Side-chain changes in a minibinder against an N-acetyltransferase domain-containing protein

The site on this N-acetyltransferase domain-containing protein from Alphaproteobacteria mixes greasy and charged side chains across helices, strands and loops. A binder has to cover the former without stripping water from the latter and leaving them unpartnered. All structures and changes in binding described here were computed, not measured.

Target sequence: MDIATRRMTADDLNALKGIDAAPTLNSTADRTADRIEGLASFLGQKAGAGLVAYALATDAMPELLLGYIIGFSVNQDAEIIDLVVRSDYRRQGIGRQLIKGFCDAFGDHVTYLEVARKNRPAYQLYLNMGFVEYGNRKAYYQTANGRDDAILMRKYGSISPDIKLKS

The starting design, a helical minibinder of 87 residues and the first running best: MAAELLEEFREAARDLIRKHAPEVREDFEDQFEAFRRRLPGGAFGIPAKALGQFLRRALRGHEEDAERLLDELDEVERAAREELERR

This is the structural model for those sequences.
């Protein structure tokens, strides 16, 4: 299956309604319909940006949206706000492609994110992509079964303090 | 209740932005408005996270102030969810 990424637009939102959202950076309080409305609001913002991952169309099948990543860029730093991959297409490198595409397009200096400590698959994915912990917020996420910390992570982009020493 | 907390948060955030990061004032207002518009309907999870992380980036070097604002934002979110659950 050939998988590609492209810029998210408002035209993608209807197709995204069908995507099952776990695991995700989203709050468990957001329902699927509420999540799509939140995406629409986010894309309407000047600083907001997103990518979708999709399976290339073939003669037999149309293009299929497989996941998305959204965030914002300010002063050339980037923040990942949400990352979702269809549950039936996980472990095929789609999350990795979305993160790489976002960092390449928007994270010239530093890319930041936060992830629930108990969301081990997402945490491990970010570690494997070169993100490192730099802090936490204790008991930030409330769940039905207790509290969960937010782990703050960052990854340096191609423009870093170390690179400037080689001019 | 959520409305009062929201106003307190907005004023605190505006004061800190004016003091420490005036160059992003308009961006803050855009992020705040996106969150505020979704608060009554319940579709504010993404806007809230975006607003919180925006404030964390804007107030780099002033982390204690940023964390206090994020605590206030968390209180607004909790109050709004409780109001929706009572409907």
């Amino acid at each position: 299956m050939d998988i590609a990424t492209r810029r998210m637009t408002a035209d993608d939102l209807n197709a995204l309604k069908g995507i099952d959202a776990a695991p995700t950076l989203n709050s468990t309080a957001d329902r699927t319909a509420d999540r799509i409305e939140g995406l629409a609001s986010f894309l309407g913002q000047k600083a907001g940006a997103g990518l979708v991952a999709y399976a290339l169309a073939t003669d037999a099948m149309p293009e299929l949206l497989l996941g998305y990543i959204i965030g914002f860029s300010v002063n050339q730093d980037a923040e990942i706000i949400d990352l979702v991959v269809r549950s039936d297409y996980r472990r095929q490198g789609i999350g990795r492609q979305l993160i790489k595409g976002f960092c390449d397009a928007f994270g010239d200096h530093v890319t930041y994110l936060e992830v629930a400590r108990k969301n081990r698959p997402a945490y491990q994915l970010y570690l494997n992509m070169g993100f490192v912990e730099y802090g936490n917020r204790k008991a930030y996420y409330q769940t039905a079964n207790g509290r969960d910390d937010a782990i703050l992570m960052r990854k340096y982009g191609s423009i870093s303090p170390d690179i400037k020493l080689k001019s | 209740m959520a409305a009062e907390l929201l106003e307190e948060f907005r004023e605190a955030a505006r004061d800190l932005i004016r003091k420490h990061a005036p160059e992003v004032r308009e961006d803050f207002e855009d992020q705040f408005e996106a969150f505020r518009r979704r608060l009554p309907g319940g579709a504010f999870g993404i806007p809230a996270k975006a607003l919180g992380q925006f404030l964390r980036r804007a107030l780099r070097g002033h982390e204690e102030d940023a964390e206090r604002l994020l605590d206030e934002l968390d209180e607004v979110e909790r109050a709004a969810r409780e109001e929706l659950e009572r409907r």

With binder Arg37 changed to Gly and Asp71 to Glu, predicted affinity stayed about level. Position 37, in helix 2, had no steady contact either way. In helix 4, the longer Glu71 lost the salt bridge to target Arg137, and binder Leu70 also parted from that arginine, suggesting that these contacts were dispensable. The changes were not kept.

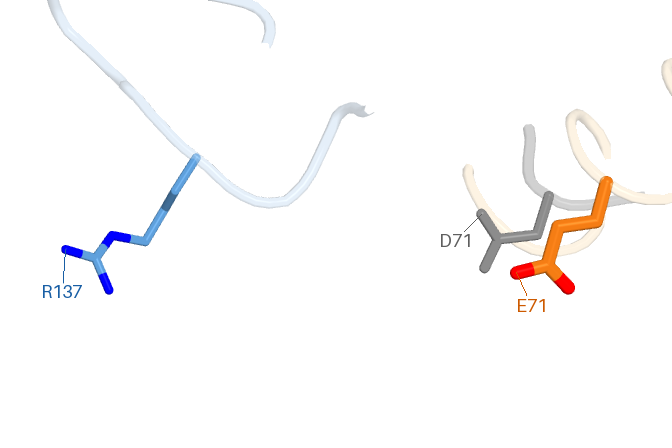
Asp71 to Glu is shown with target Arg137, with the old side chain gray, the new one orange and target residues blue. The close-ups each come from a single predicted structure, whose polar contacts are dashed; the discussion ignores those that don't recur across predictions.

Put simply, Gln53 to Arg with Arg57 to Ser left the modelled binder holding about as tightly as before. In helix 3, Ser57 touched target Val74 but gave up the salt bridge to target Glu79 and the hydrogen bond to Tyr134. Arg53 paired with target Glu79 and Glu114, so the relocated positive charge may have compensated. The running best stood.

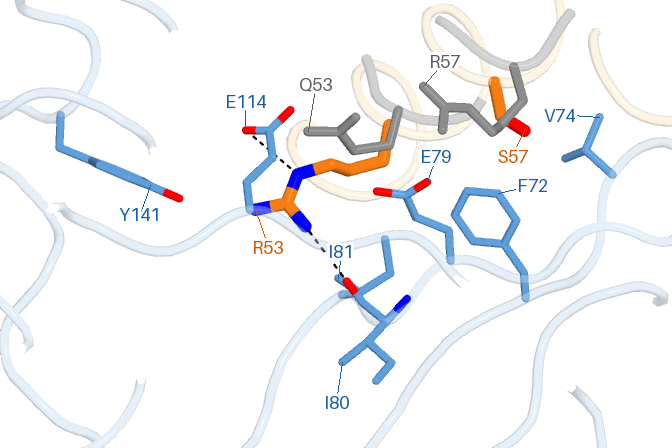
Gln53 to Arg and Arg57 to Ser are shown with target Phe72, Val74, Glu79 and Glu114.

According to the structural model, Lys49 to Phe with Phe54 to Ile greatly decreased binding. No reliable binding arrangement emerged. In helix 3, Lys49 had hydrogen-bonded to the backbone of target Leu25, Ile81 and Glu114, which a phenyl ring cannot do, while Phe54 had rested against target Phe72. Either loss could have been responsible, and both changes were dropped.

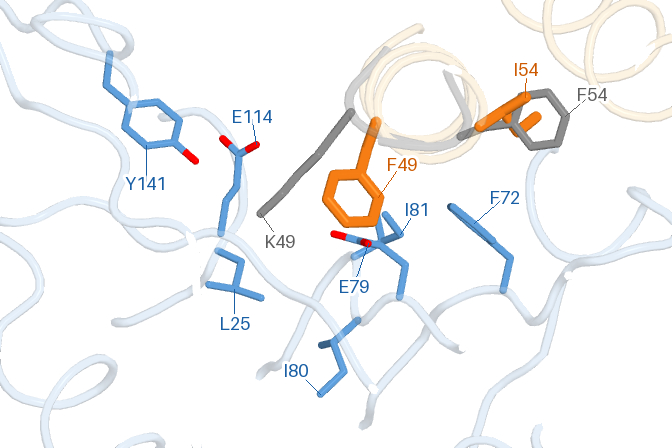
Lys49 to Phe and Phe54 to Ile are laid onto the earlier pose, with target Leu25, Phe72, Ile81 and Glu114.

Relative to the running best, Ala34 to Lys with Ala43 to Glu scarcely altered the predicted association. Lys34, in helix 2, lay more fully against target Ser41 and Gln45. Glu43, in a loop, formed a salt bridge with target Arg31 but sat near target Asp34, where repulsion perhaps offset the gain. Neither was retained.

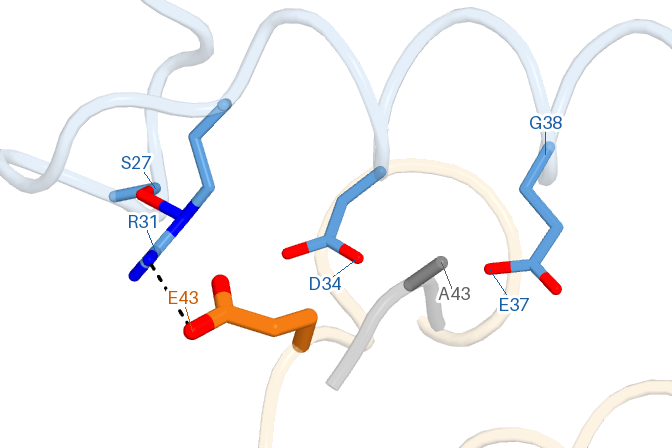
Ala43 to Glu is shown with target Arg31 and Asp34.

The Ala50 to Arg and Glu67 to Asp substitutions together reduced computed affinity. Ala50, in helix 3, had fitted against target Phe42 and Ile81; arginine, bulky and charged for so greasy a spot, kept only Ile81. The shorter Asp67, in helix 4, lost its salt bridge to target Arg137. The binder also shifted, and the pair was discarded.

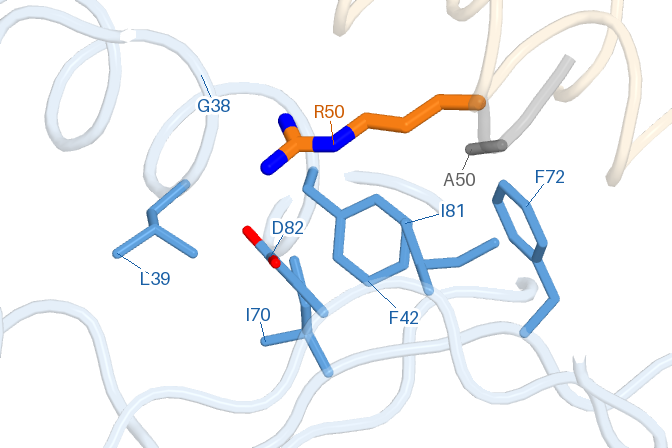
Ala50 to Arg is shown with target Phe42 and Ile81.

For binder Gln31 to Asn, predicted affinity was essentially retained. The shorter amide in helix 2 only grazed target Gln45, to which glutamine had hydrogen-bonded, implying that the bond contributed little. The running best was unchanged.

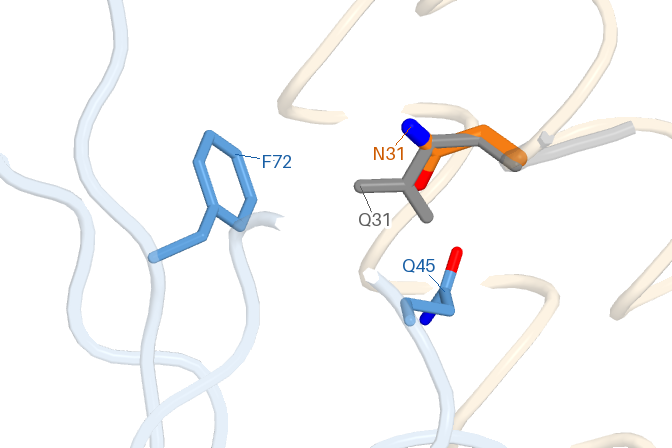
Gln31 to Asn is shown with target Gln45 and Phe72.

With binder Phe44 changed to Leu and Gln53 to Tyr, expected affinity fell sharply. The variant could not be placed with confidence and was dropped. Gln53 had nestled among target Phe72, Glu79, Ile81 and Glu114, where a rigid ring may fit less readily than flexible glutamine or arginine. Phe44, also in helix 3, had no steady target contact but might have supported the fold.

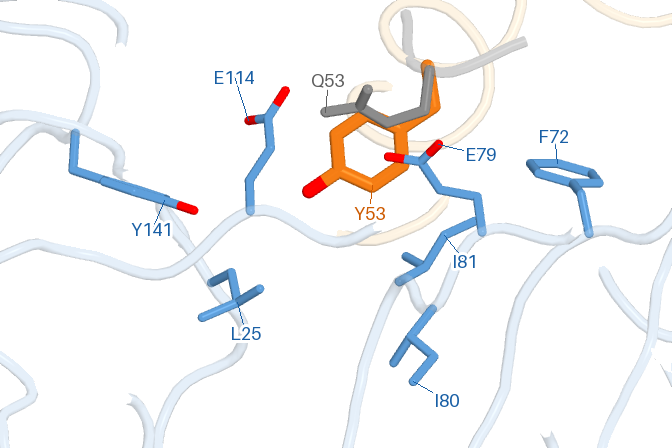
Gln53 to Tyr is shown with target Phe72, Glu79, Ile81 and Glu114.

In plain terms, Val24 to Thr with Ala43 to Ser made the modelled binder hold more tightly. Ser43 kept alanine's contact with target Asp34 and added a hydrogen bond, a neutral hydroxyl being a natural partner for a carboxylate. In helix 2, Thr24 brushed target Val74 and Asn75, where valine had made no steady contact. Although neither change was tested alone, both entered the running best.

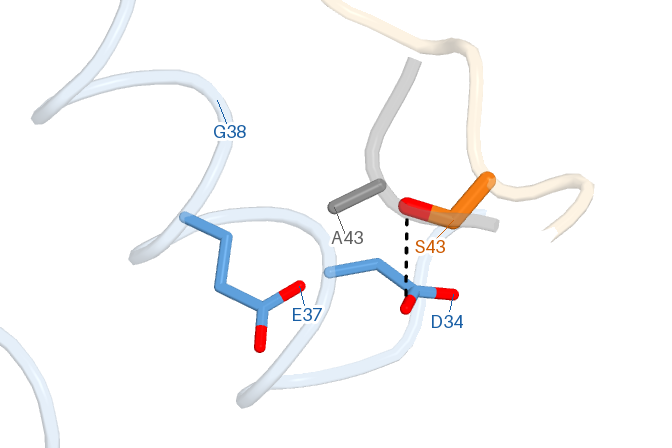
Ala43 to Ser is shown with target Asp34, Glu37 and Gly38.

In the structural model, binder Arg38 to Tyr with Asp74 to Glu left binding much the same. Tyr38, in helix 2, exchanged the salt bridge with target Glu37 for uncharged contact with Glu37 and Ser41, suggesting that the charge was not essential. Position 74, in helix 4, only skimmed the target in either form. Neither change was kept.

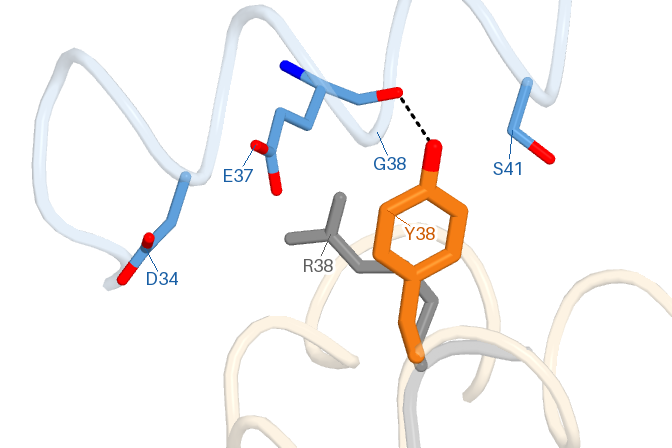
Arg38 to Tyr is shown with target Glu37 and Ser41.

Compared with the running best, binder Ala34 to Glu weakened the predicted association. Glutamate kept alanine's contact with target Gln45 and added a hydrogen bond to Ser41, but binder Gln31 and Lys49 lost hydrogen bonds to target Gln45 and Tyr141, respectively. Since lysine had been tolerated here, partly burying an acid may have been the cost. Alanine stayed.

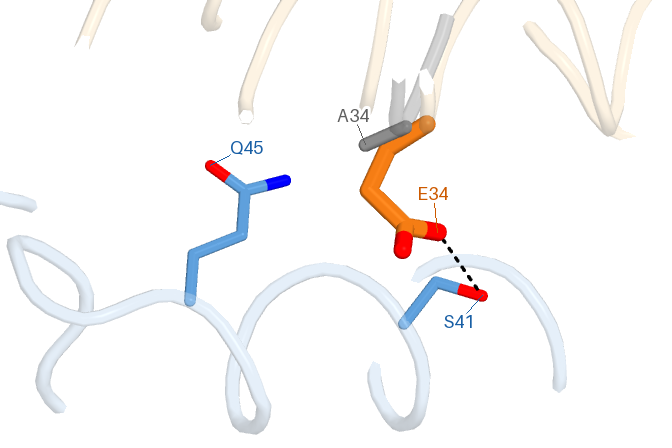
Ala34 to Glu is shown with target Ser41 and Gln45.

The Lys49 to Arg and Ala50 to Ile substitutions lowered computed affinity. Arg49 still hydrogen-bonded to the backbone of target Ile81 but lost lysine's contacts with Glu114 and Tyr141. Ile50 added contact with target Phe72, yet the two larger side chains may have crowded this region. Both were set aside.

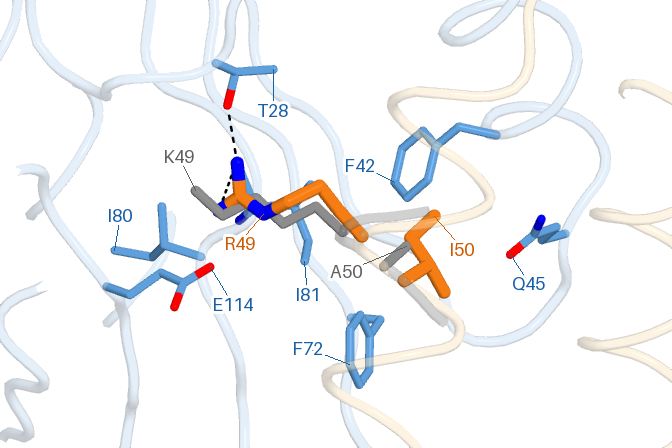
Lys49 to Arg and Ala50 to Ile are shown with target Phe42, Phe72, Ile81 and Glu114.

For binder Gln31 to Ala, predicted affinity improved on the running best. The hydrogen bond to target Gln45 disappeared, but binder Asp30 now met Gln45 and bonded to the backbone of target Lys46, while the backbone of binder Ala34 bonded to target Ser41. Trimming the side chain further than asparagine had probably let helix 2 settle closer. Ala31 was carried forward.

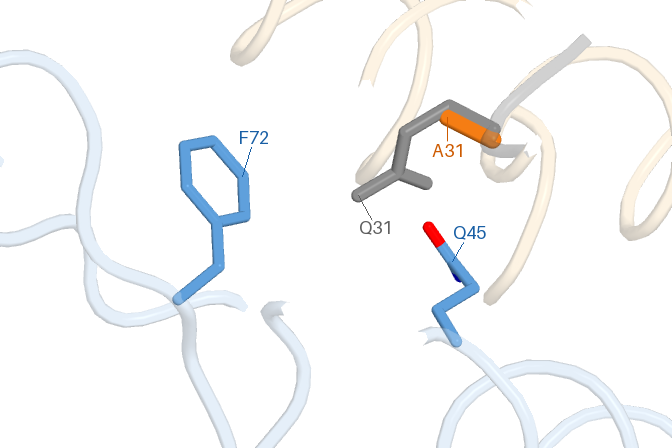
Gln31 to Ala is shown with target Gln45 and Phe72.

With binder Glu23 changed to Ile and Ala34 to Asp, expected affinity dropped steeply. No dependable complex was obtained. Glu23, in helix 2, had only grazed target Asn75, whereas Ala34 had sat snugly against target Ser41 and Gln45. The earlier glutamate result pointed to the acid at 34, though Ile23 could not be excluded. Neither was kept.

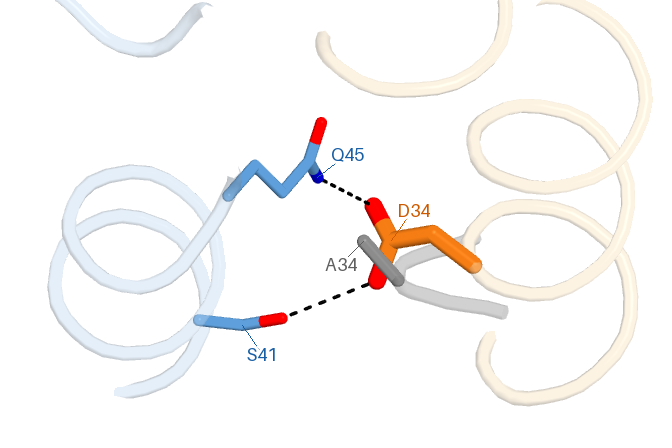
Ala34 to Asp is shown with target Ser41 and Gln45.

Simply put, binder Arg38 to Val with Pro47 to Asn tightened the modelled hold on the target. Val38 lay against target Glu37 without the former salt bridge. Early in helix 3, proline had merely touched target Gly38, whereas Asn47 hydrogen-bonded to its backbone and met target Phe42. Binder Ser43 also reached target Glu37. The new bond plausibly helped, though its share was not isolated, and this variant became the running best.

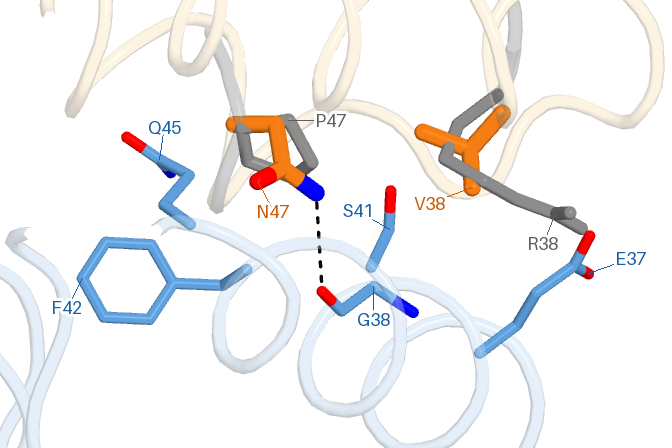
Pro47 to Asn and Arg38 to Val are shown with target Glu37, Gly38 and Phe42.

According to the model, binder Val38 to Arg with Asn47 to Ala decreased binding. The salt bridge to target Glu37 returned, but Ala47 made no steady contact, and binder Ala34 and Arg37 lost hydrogen bonds to target Ser41. The ion pair apparently could not replace these neutral bonds, and the running best stood.

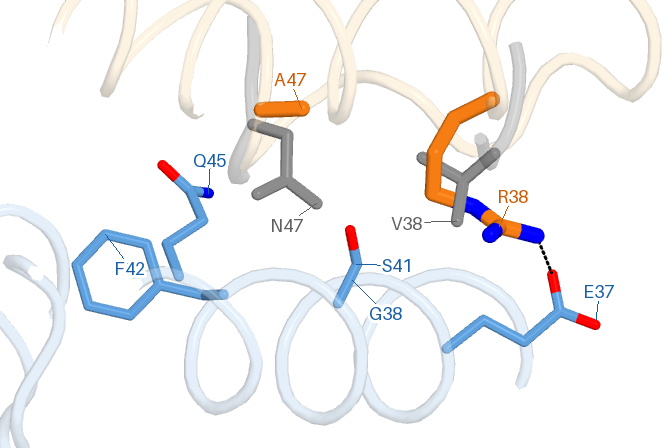
Val38 to Arg and Asn47 to Ala are shown with target Glu37, Gly38, Ser41 and Phe42.

Against the running best, binder Ala34 to Gln with Asn47 to Met weakened the predicted association. Gln34 gained a hydrogen bond to target Ser41 as binder Arg37 lost one. Met47 spread over target Ser41, Phe42 and Gln45 but lacked the bond to the Gly38 backbone, which may have mattered more than the added surface. Neither was adopted.

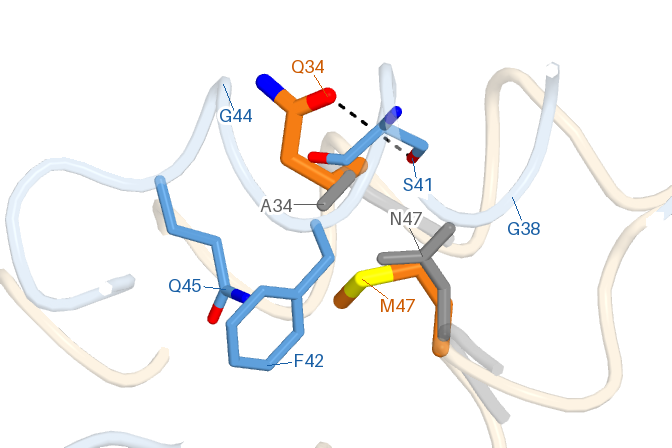
Asn47 to Met and Ala34 to Gln are shown with target Gly38, Ser41, Phe42 and Gln45.

The best design overall carried Val24 to Thr, Gln31 to Ala, Arg38 to Val, Ala43 to Ser and Pro47 to Asn. It was predicted to bind far better than the start, with a confidently modelled interface.

Final sequence: MAAELLEEFREAARDLIRKHAPETREDFEDAFEAFRRVLPGGSFGINAKALGQFLRRALRGHEEDAERLLDELDEVERAAREELERR

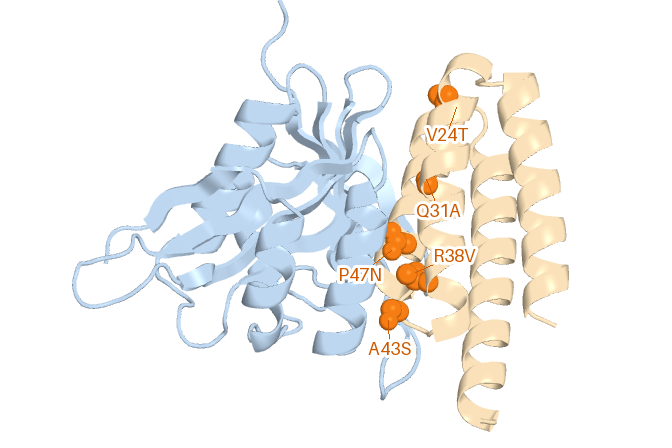
The whole final complex is shown with the target pale blue, the binder pale orange and side chains differing from the start as orange spheres.

The predictions favored an interface centered on binder helix 3, with nonpolar Ile46, Ala50 and Phe54 covering target Leu39, Phe42, Ile81 and Phe72. Binder Lys49 supplied a slender donor to the target backbone, and Gln53 and Arg57 partnered target Glu79. Around this core, the predictions favored small neutral residues on the binder: alanine at 31 and 34, and the hydrogen-bond donors Ser43 and Asn47, facing target Asp34 and Gly38. Salt bridges from binder positions 38 and 71 appeared dispensable. An acid at binder position 34 was disfavored, as were rings at 49 or 53 and bulk at 50, although those last three were tested only alongside other changes.